One glutamate on a helix stood out at this site, because the starting nanobody gathered its hydrogen bonds around it from both CDR1 and CDR2. It belonged to the target, a Bet v I/Major latex protein domain-containing protein.

The target sequence was: MATRVTESRVIQAPIDKVWEKIRSLDLSLWLDTVNKVELTGASGEVGSLRKVTFKDGTLQVFHLLELSDLHHSVTYDIIESHPAITVMSAVHSISLERISHDNTTFIEWSSDFSNDVNQEVLQDSKFKKQEGFASLIKALGV

The starting nanobody was: DVQLVESGGGLVQPGGSLRLSCAASESIFGISAVAWYRQGPGEQRELVAVIYSLGFRIYADSVKGRFTISRDNAKNMVYLLMSNLRPEDTAVYYCNRFLRGPWGQGTQVTVSS

Predicted complex (target, then binder):
């Protein structure tokens, strides 16, 4: 458990609107640190790749592992990074739950790292997820 | 790649202050985290401080309360204000995207009487 980072937030938008932004792993739709995303394979296909170019020049290839429109969840790993990342492996997921009371969305973003992960990577993961939620809220206009 | 260039190093007496500057070649809007690192003679490079775009800050225990990292997006600058400097702060200081390489030339800070 010391190697898992989980961040969560309530988004003041209906689940379908949030899922539209999240499901494709086209991070340019909601992360303002992303310059562009290039898809290889069909959208929604397990094994499809997203070549993500960040505004700071970082390049990463996101690899879709699971997608469930029924459960509003997506799981991915990052199979290539330039510059290289300092952890052996990590698996990431984003999941949504509808809050029926006011028709808002609970979002959870988690990363499971291999045991070689250090505290700097864990703290970075936490803060970047929090920034990602702020960026998502902005992209949704809420 | 956005290039980050360090400046502002120099010779300073113990107890003194110095402000390091990290200038970006392009807008730093969209860069999540910028970090200062340092490397003393014969030592490994170590993290000094990090600042995130939303203002989250991380400091190494050895510099807490003495160093302040700040960010000016309008000027494309990140700063490290170093106060109450000690001889053990002597190092080449580098700024870079947090957890990323490659490294620039750095800027030398020497604290001696």
């Amino acid at each position: 458990m010391a190697t898992r980072v989980t961040e969560s937030r309530v988004i003041q938008a209906p689940i379908d609107k949030v899922w539209e932004k999240i499901r494709s792993l086209d991070l340019s739709l909601w992360l303002d640190t992303v310059n562009k995303v290039e898809l290889t394979g069909a959208s929604g296909e397990v094994g499809s790749l997203r070549k993500v170019t960040f505004k700071d020049g970082t390049l990463q290839v996101f690899h879709l592992l699971e997608l469930s429109d029924l459960h509003h969840s997506v799981t991915y790993d990052i199979i290539e990074s330039h510059p290289a990342i300092t952890v052996m492996s990590a698996v990431h997921s984003i999941s949504l739950e509808r809050i029926s009371h006011d028709n808002t969305t609970f979002i959870e973003w988690s990363s499971d790292f291999s045991n070689d992960v250090n505290q700097e990577v864990l703290q970075d993961s936490k803060f970047k997820k929090q920034e990602g939620f702020a960026s998502l809220i902005k992209a949704l206009g809420v | 790649d956005v290039q980050l260039v360090e400046s502002g190093g120099g010779l300073v007496q113990p107890g003194g202050s110095l402000r390091l500057s990290c200038a970006a070649s392009e807008s730093i809007f969209g860069i999540s985290a910028v970090a200062w690192y340092r490397q003393g003679p014969g030592e490994q490079r170590e993290l000094v401080a990090v600042i995130y775009s939303l203002g989250f800050r991380i400091y190494a225990d050895s510099v807490k309360g003495r160093f302040t990292i700040s960010r000016d997006n309008a000027k494309n600058m990140v700063y490290l204000l170093m106060s109450n400097l000690r001889p053990e702060d002597t190092a080449v200081y580098y700024c870079n995207r947090f957890l990323r390489g490659p490294w620039g030339q750095g800027t030398q800070v020497t604290v001696s009487s």

Residues were numbered sequentially along each chain, without an antibody numbering scheme. Every structure and every change in binding came from computation, not experiment.

That glutamate was E131, and it met the binder's S32, S53 and L54. The same helical stretch of the target offered E120, Q123, D124, F127, K128 and Q130, while nearby loops supplied D32, K55, D56 and P83. Each trial was compared with the parent, the best design up to that point.

## Trial 1: R97Y/L99G

We began in CDR3 with R97Y/L99G. The binder's R97 had rested against the target's D56 and hydrogen-bonded to its backbone, while L99 had touched E120, V121 and D124.

Predicted affinity increased, and this variant became the parent. Y97 still lay against D56, and G99 only grazed the target's P83. The binder's R100 took over the bond to the D56 backbone and escaped the like charge of the target's K128. Elsewhere, the binder's I31 reached K55, and Y52 gained a contact with K128 as S32 lost one. The loop may have settled more comfortably, though this trial could not divide the credit between the mutations.

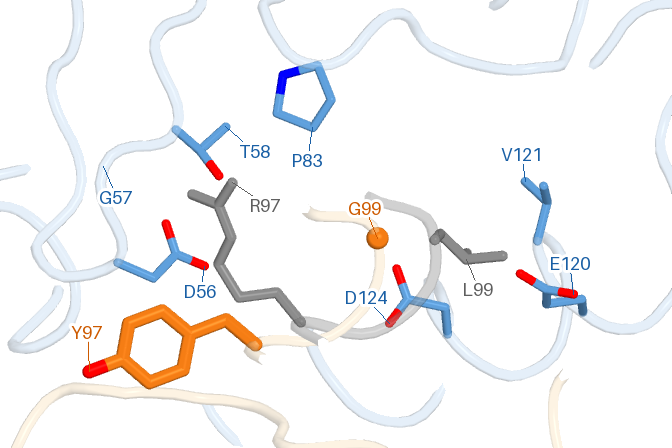
R97Y/L99G is shown with old side chains in gray, new ones in orange and target residues, including D56, P83, E120, V121 and D124, in blue. Only one of the repeated predictions is pictured each time, with dashes for its possible hydrogen bonds; the text counts only contacts that most of the models share.

## Trial 2: L54I/R100Y

L54I/R100Y changed both CDR2 and CDR3. The binder's L54 had touched the target's E131 and bonded to it through the backbone, and R100 had bonded to the D56 backbone beside G57.

The pair was predicted to be very harmful, and the variant could not be placed reliably. Tyrosine lacks arginine's charge and flexible reach, but either mutation could have been responsible.

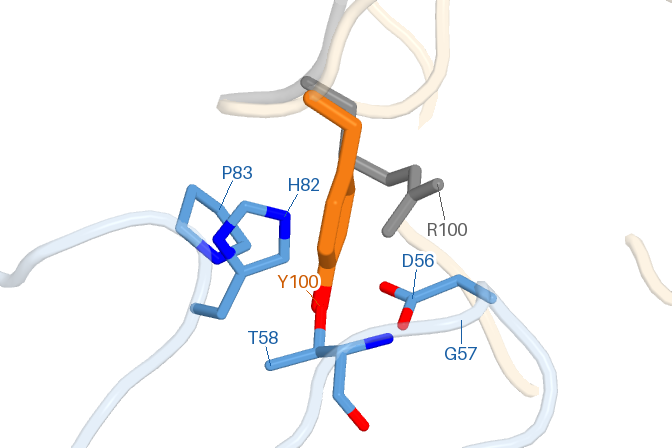
R100Y is laid onto the parent's pose, near target D56, G57 and P83.

## Trial 3: Y97R/F98P

Y97R/F98P altered neighbours in CDR3, where Y97 had leaned on the target's D56 and F98 on E120 and D124.

This variant badly underperformed in silico, and its position on the target was uncertain. Proline removes an aromatic surface and constrains the backbone, which may have mattered, but the returning arginine was also a suspect.

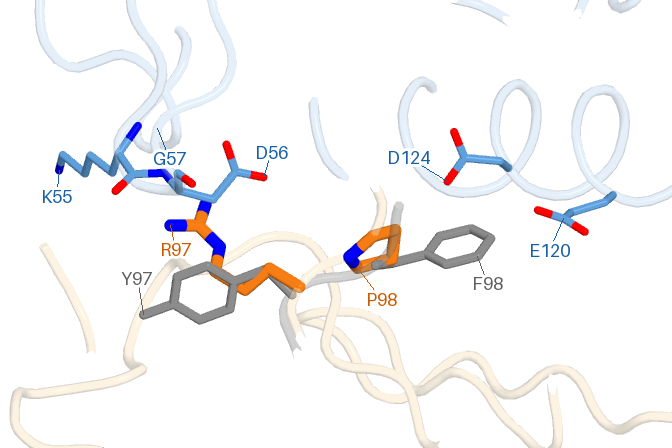
Y97R/F98P is overlaid on the parent's pose, with target D56, E120 and D124.

## Trial 4: F29N

F29N put a small polar side chain into CDR1, where the parent's phenylalanine had touched the target's D32.

The variant ranked better and became the parent, carrying F29N/R97Y/L99G forward. N29 merely brushed the target's K55, so new contacts did not explain the gain. Perhaps asparagine simply suited this charged edge of the site better than a hydrophobic ring did.

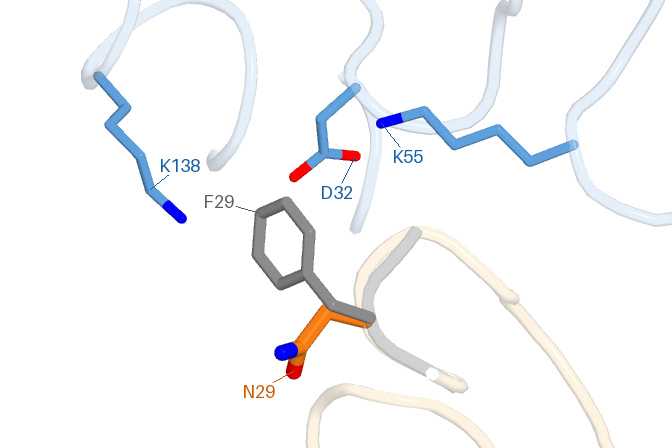
F29N is shown near target D32, K55 and K138.

## Trial 5: L54I/R100Y

L54I/R100Y was then applied to the new parent. L54 still held the target's E131, while R100 bonded to the D56 backbone and touched D56, G57 and P83.

Predicted affinity decreased sharply, and no trustworthy complex emerged. The change in CDR1 had evidently not made the pair tolerable.

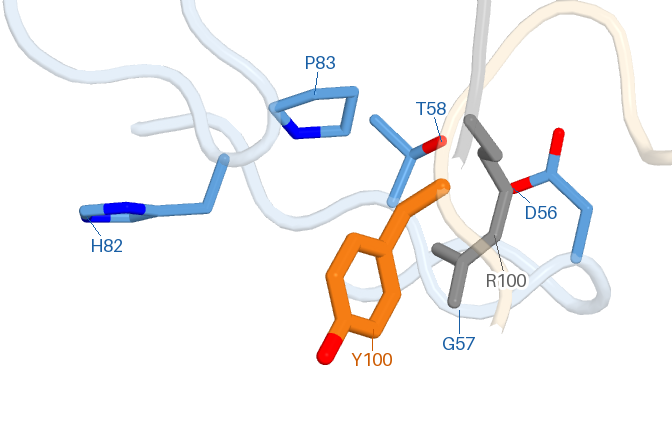
R100Y is shown beside target D56, G57 and P83.

## Trial 6: L54I

L54I alone swapped one isomer for another at the CDR2 residue that touched and hydrogen-bonded to the target's E131.

It ranked far worse. I54 contacted Q130 and E131, but the backbone hydrogen bond was gone. Isoleucine branches closer to the backbone than leucine does, and that shape may have disturbed the loop's fit. Since this mutation did so much damage alone, the earlier pairs said little about R100Y.

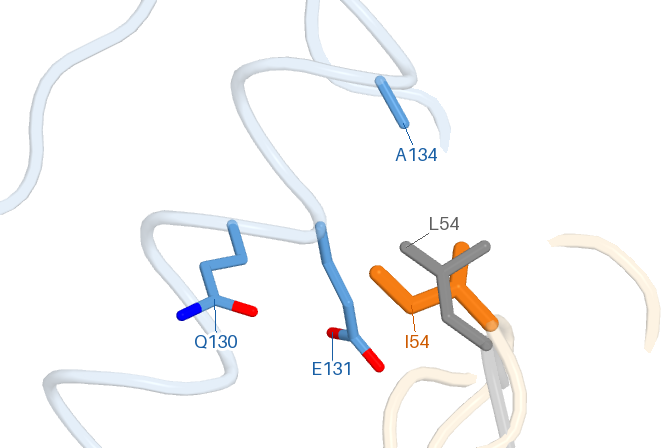
L54I is shown with target Q130, E131 and A134.

## Trial 7: Y52F/G99D

Y52F/G99D removed a hydroxyl from CDR2 and added an acid to CDR3. The binder's Y52 had hydrogen-bonded to the target's D124 and touched D124, F127, K128 and E131, whereas G99 had just skimmed P83.

The combination was predicted to be strongly harmful, leaving the binding mode unresolved. Phenylalanine could not make the tyrosine's bond, and aspartate may have been repelled by this acidic surface. The two effects were not separated.

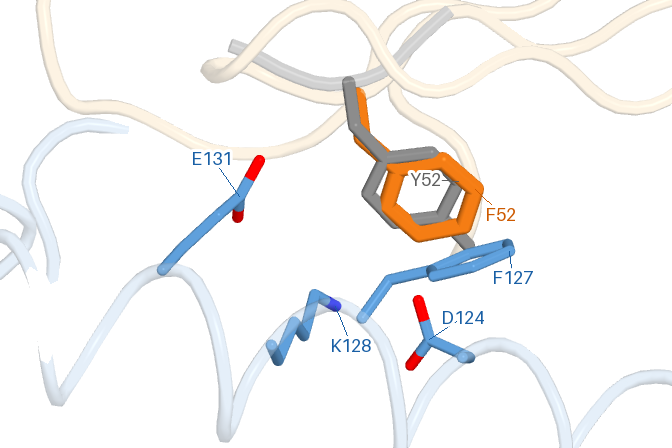
Y52F is placed on the parent's pose, among target D124, F127, K128 and E131.

## Trial 8: Y97R

Y97R restored the original CDR3 arginine in place of the tyrosine lying against the target's D56.

The reversion underperformed in silico by a wide margin. Yet R97 touched D56 and regained the hydrogen bond to its backbone, so its contacts did not account for the loss. One possibility was that R97 competed with the binder's R100 for that spot. In this background, tyrosine was favored even beside an acid.

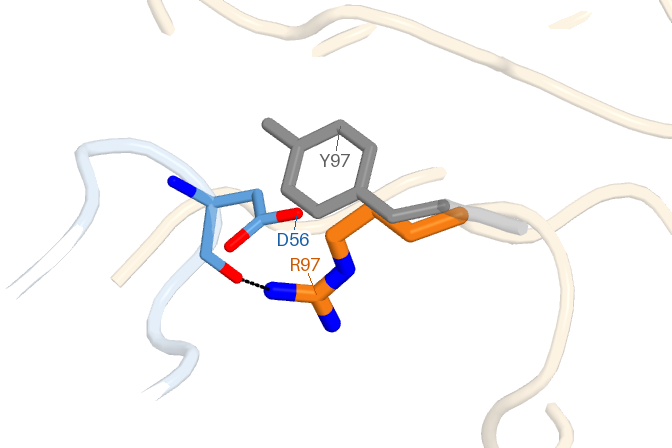
Y97R is shown next to target D56.

## Trial 9: L54W

L54W put a large aromatic ring where the binder's leucine had rested on the target's E131 and bonded to it through the backbone.

Predicted affinity decreased greatly, with no dependable placement of the nanobody. Tryptophan may have been too bulky, although the isoleucine result suggested that shape mattered as well as size.

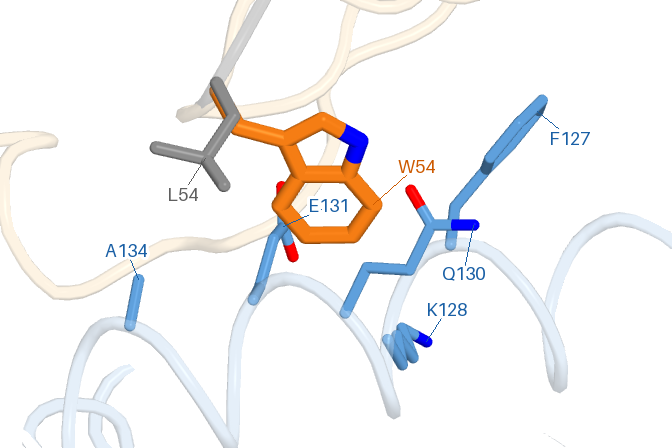
L54W is superimposed on the parent's pose, near target F127, Q130, E131 and A134.

## Trial 10: L54I/Y97R

L54I/Y97R combined mutations at the binder's contacts with the target's E131 and D56, respectively.

Together they ranked far below the parent, and the modelled complex was unreliable. Each had been damaging alone, and there was no sign that one compensated for the other.

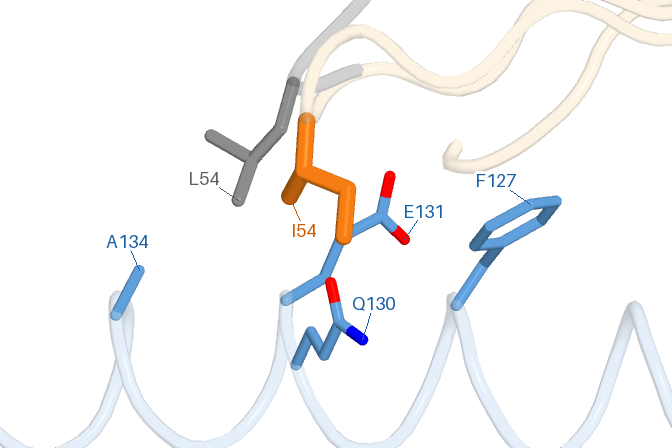
L54I is laid onto the parent's pose, with target F127, Q130, E131 and A134.

## Trial 11: Y52T/F98L

Y52T/F98L replaced the aromatic residues flanking the target's D124. Y52 had bonded to that aspartate and extended over F127, K128 and E131, while F98 had covered E120 and D124.

The prediction was one of severe harm, with no convincing docked arrangement. Threonine kept a hydroxyl but probably lacked the reach, and leucine offered no flat ring. Either loss might have loosened the hold on the helix.

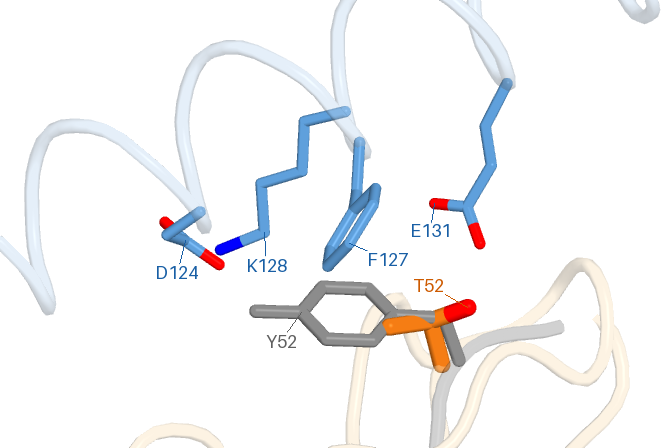
Y52T is overlaid on the parent's pose, beside target D124, F127, K128 and E131.

## Trial 12: L54V/I58L

L54V/I58L made conservative swaps within CDR2, where L54 had engaged the target's E131 and I58 had touched Q123 and F127.

The variant heavily underperformed the parent in silico. V54 still touched E131 but lacked the backbone bond, and L58 kept F127 while losing Q123. Valine branches like isoleucine and may have misfitted in the same way, though I58L could also have contributed.

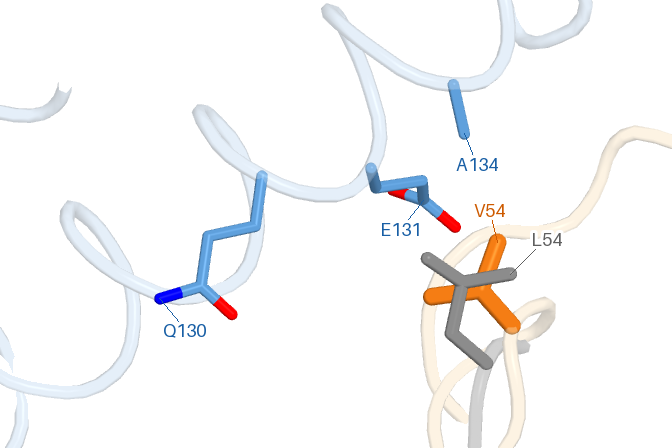
L54V is shown near target Q130, E131 and A134.

## Trial 13: F56L/I58D

F56L/I58D changed the binder's cover over the target's F127. Both old residues had touched that ring, with F56 also reaching Q130 and I58 reaching Q123.

A steep decrease in predicted affinity followed, and the pose could not be trusted. Putting a charge beside a hydrophobic ring while shrinking its other partner was plausibly costly, but neither mutation was tested alone.

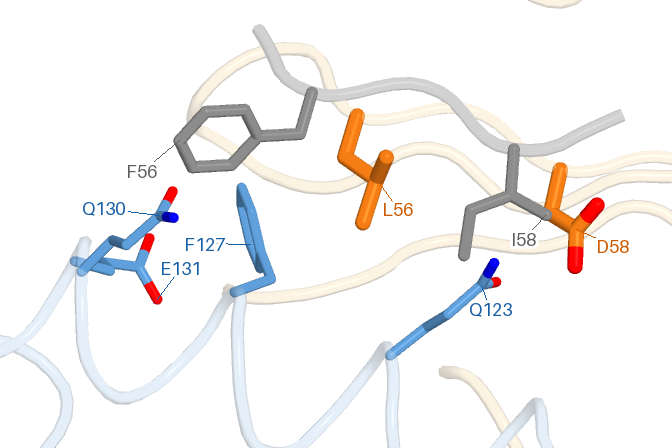
F56L/I58D is shown with target Q123, F127, Q130 and E131.

## Trial 14: Y52D/G99N

Y52D/G99N replaced the tyrosine that bonded to the target's D124 and spanned F127, K128 and E131, along with the glycine at the fringe of P83.

This design ranked much worse, and its orientation remained in doubt. Aspartate would have brought negative charge close to D124 and E131. Like the other replacements for Y52, it could not supply both a ring and a hydroxyl, although a cost from G99N could not be excluded.

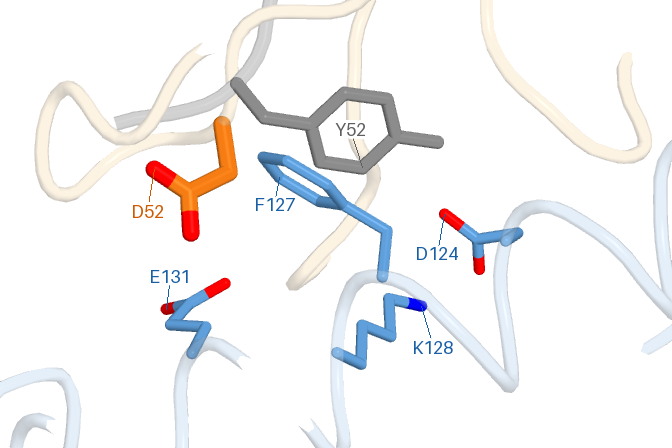
Y52D is shown among target D124, F127, K128 and E131.

## Trial 15: L54H

L54H introduced a polar ring in place of the leucine that touched the target's E131 and bonded to it through the backbone.

It was predicted to be highly harmful and yielded no credible complex. With isoleucine and tryptophan also faring poorly alone, the likeliest reading was that this position needed leucine's particular shape.

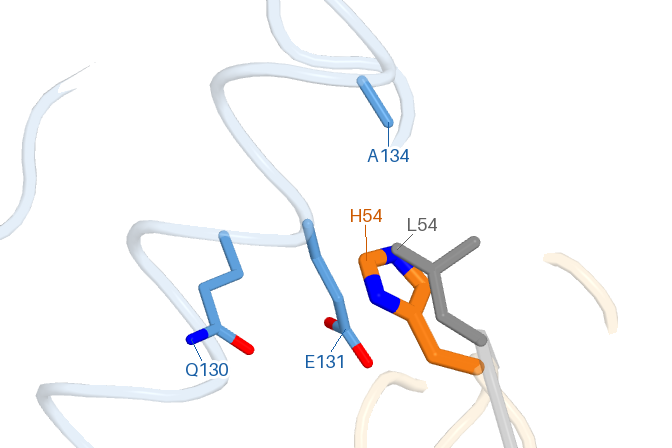
L54H is shown beside target Q130, E131 and A134.

## What the predictions favored

The best design overall was F29N/R97Y/L99G, reached in trial 4. It ranked far better than the start, and its interface was predicted with confidence.

Its sequence was: DVQLVESGGGLVQPGGSLRLSCAASESINGISAVAWYRQGPGEQRELVAVIYSLGFRIYADSVKGRFTISRDNAKNMVYLLMSNLRPEDTAVYYCNYFGRGPWGQGTQVTVSS

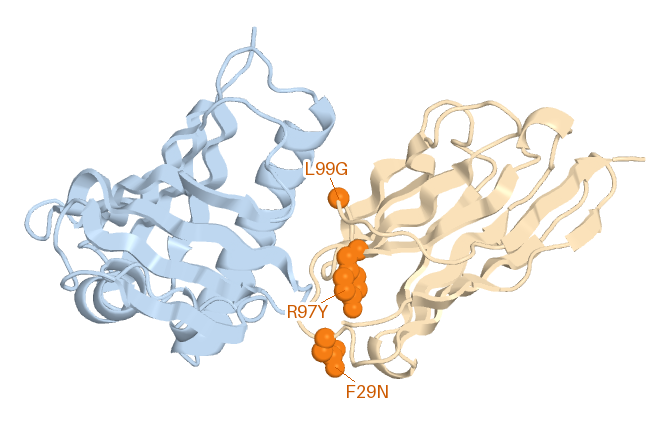
The final complex is shown with the target in pale blue, the binder in pale orange and the side chains of F29N/R97Y/L99G as orange spheres.

Along the target's helix, the predictions favored hydrogen bonds to E131 from the binder's S32, S53 and L54 backbone, with leucine itself at 54. They favored keeping Y52, whose ring spanned the helix and whose hydroxyl could reach D124, together with hydrophobic F56 and I58 over F127 and aromatic F98 against E120 and D124. Support for Y52, F56, I58 and F98 came from contacts and paired mutations, so their individual importance remained uncertain.

At the target's loops, the favored arrangement placed the binder's Y97 against D56, with R100 bonding to the D56 backbone. Small, polar N29 was preferred to phenylalanine, and G99 accompanied the improvement without being tested alone.

The clearest things to avoid were arginine at 97 and rings or branching close to the backbone at 54. More tentatively, the predictions argued against removing the aromatic side chains along the helix or adding acids to face a surface already rich in them.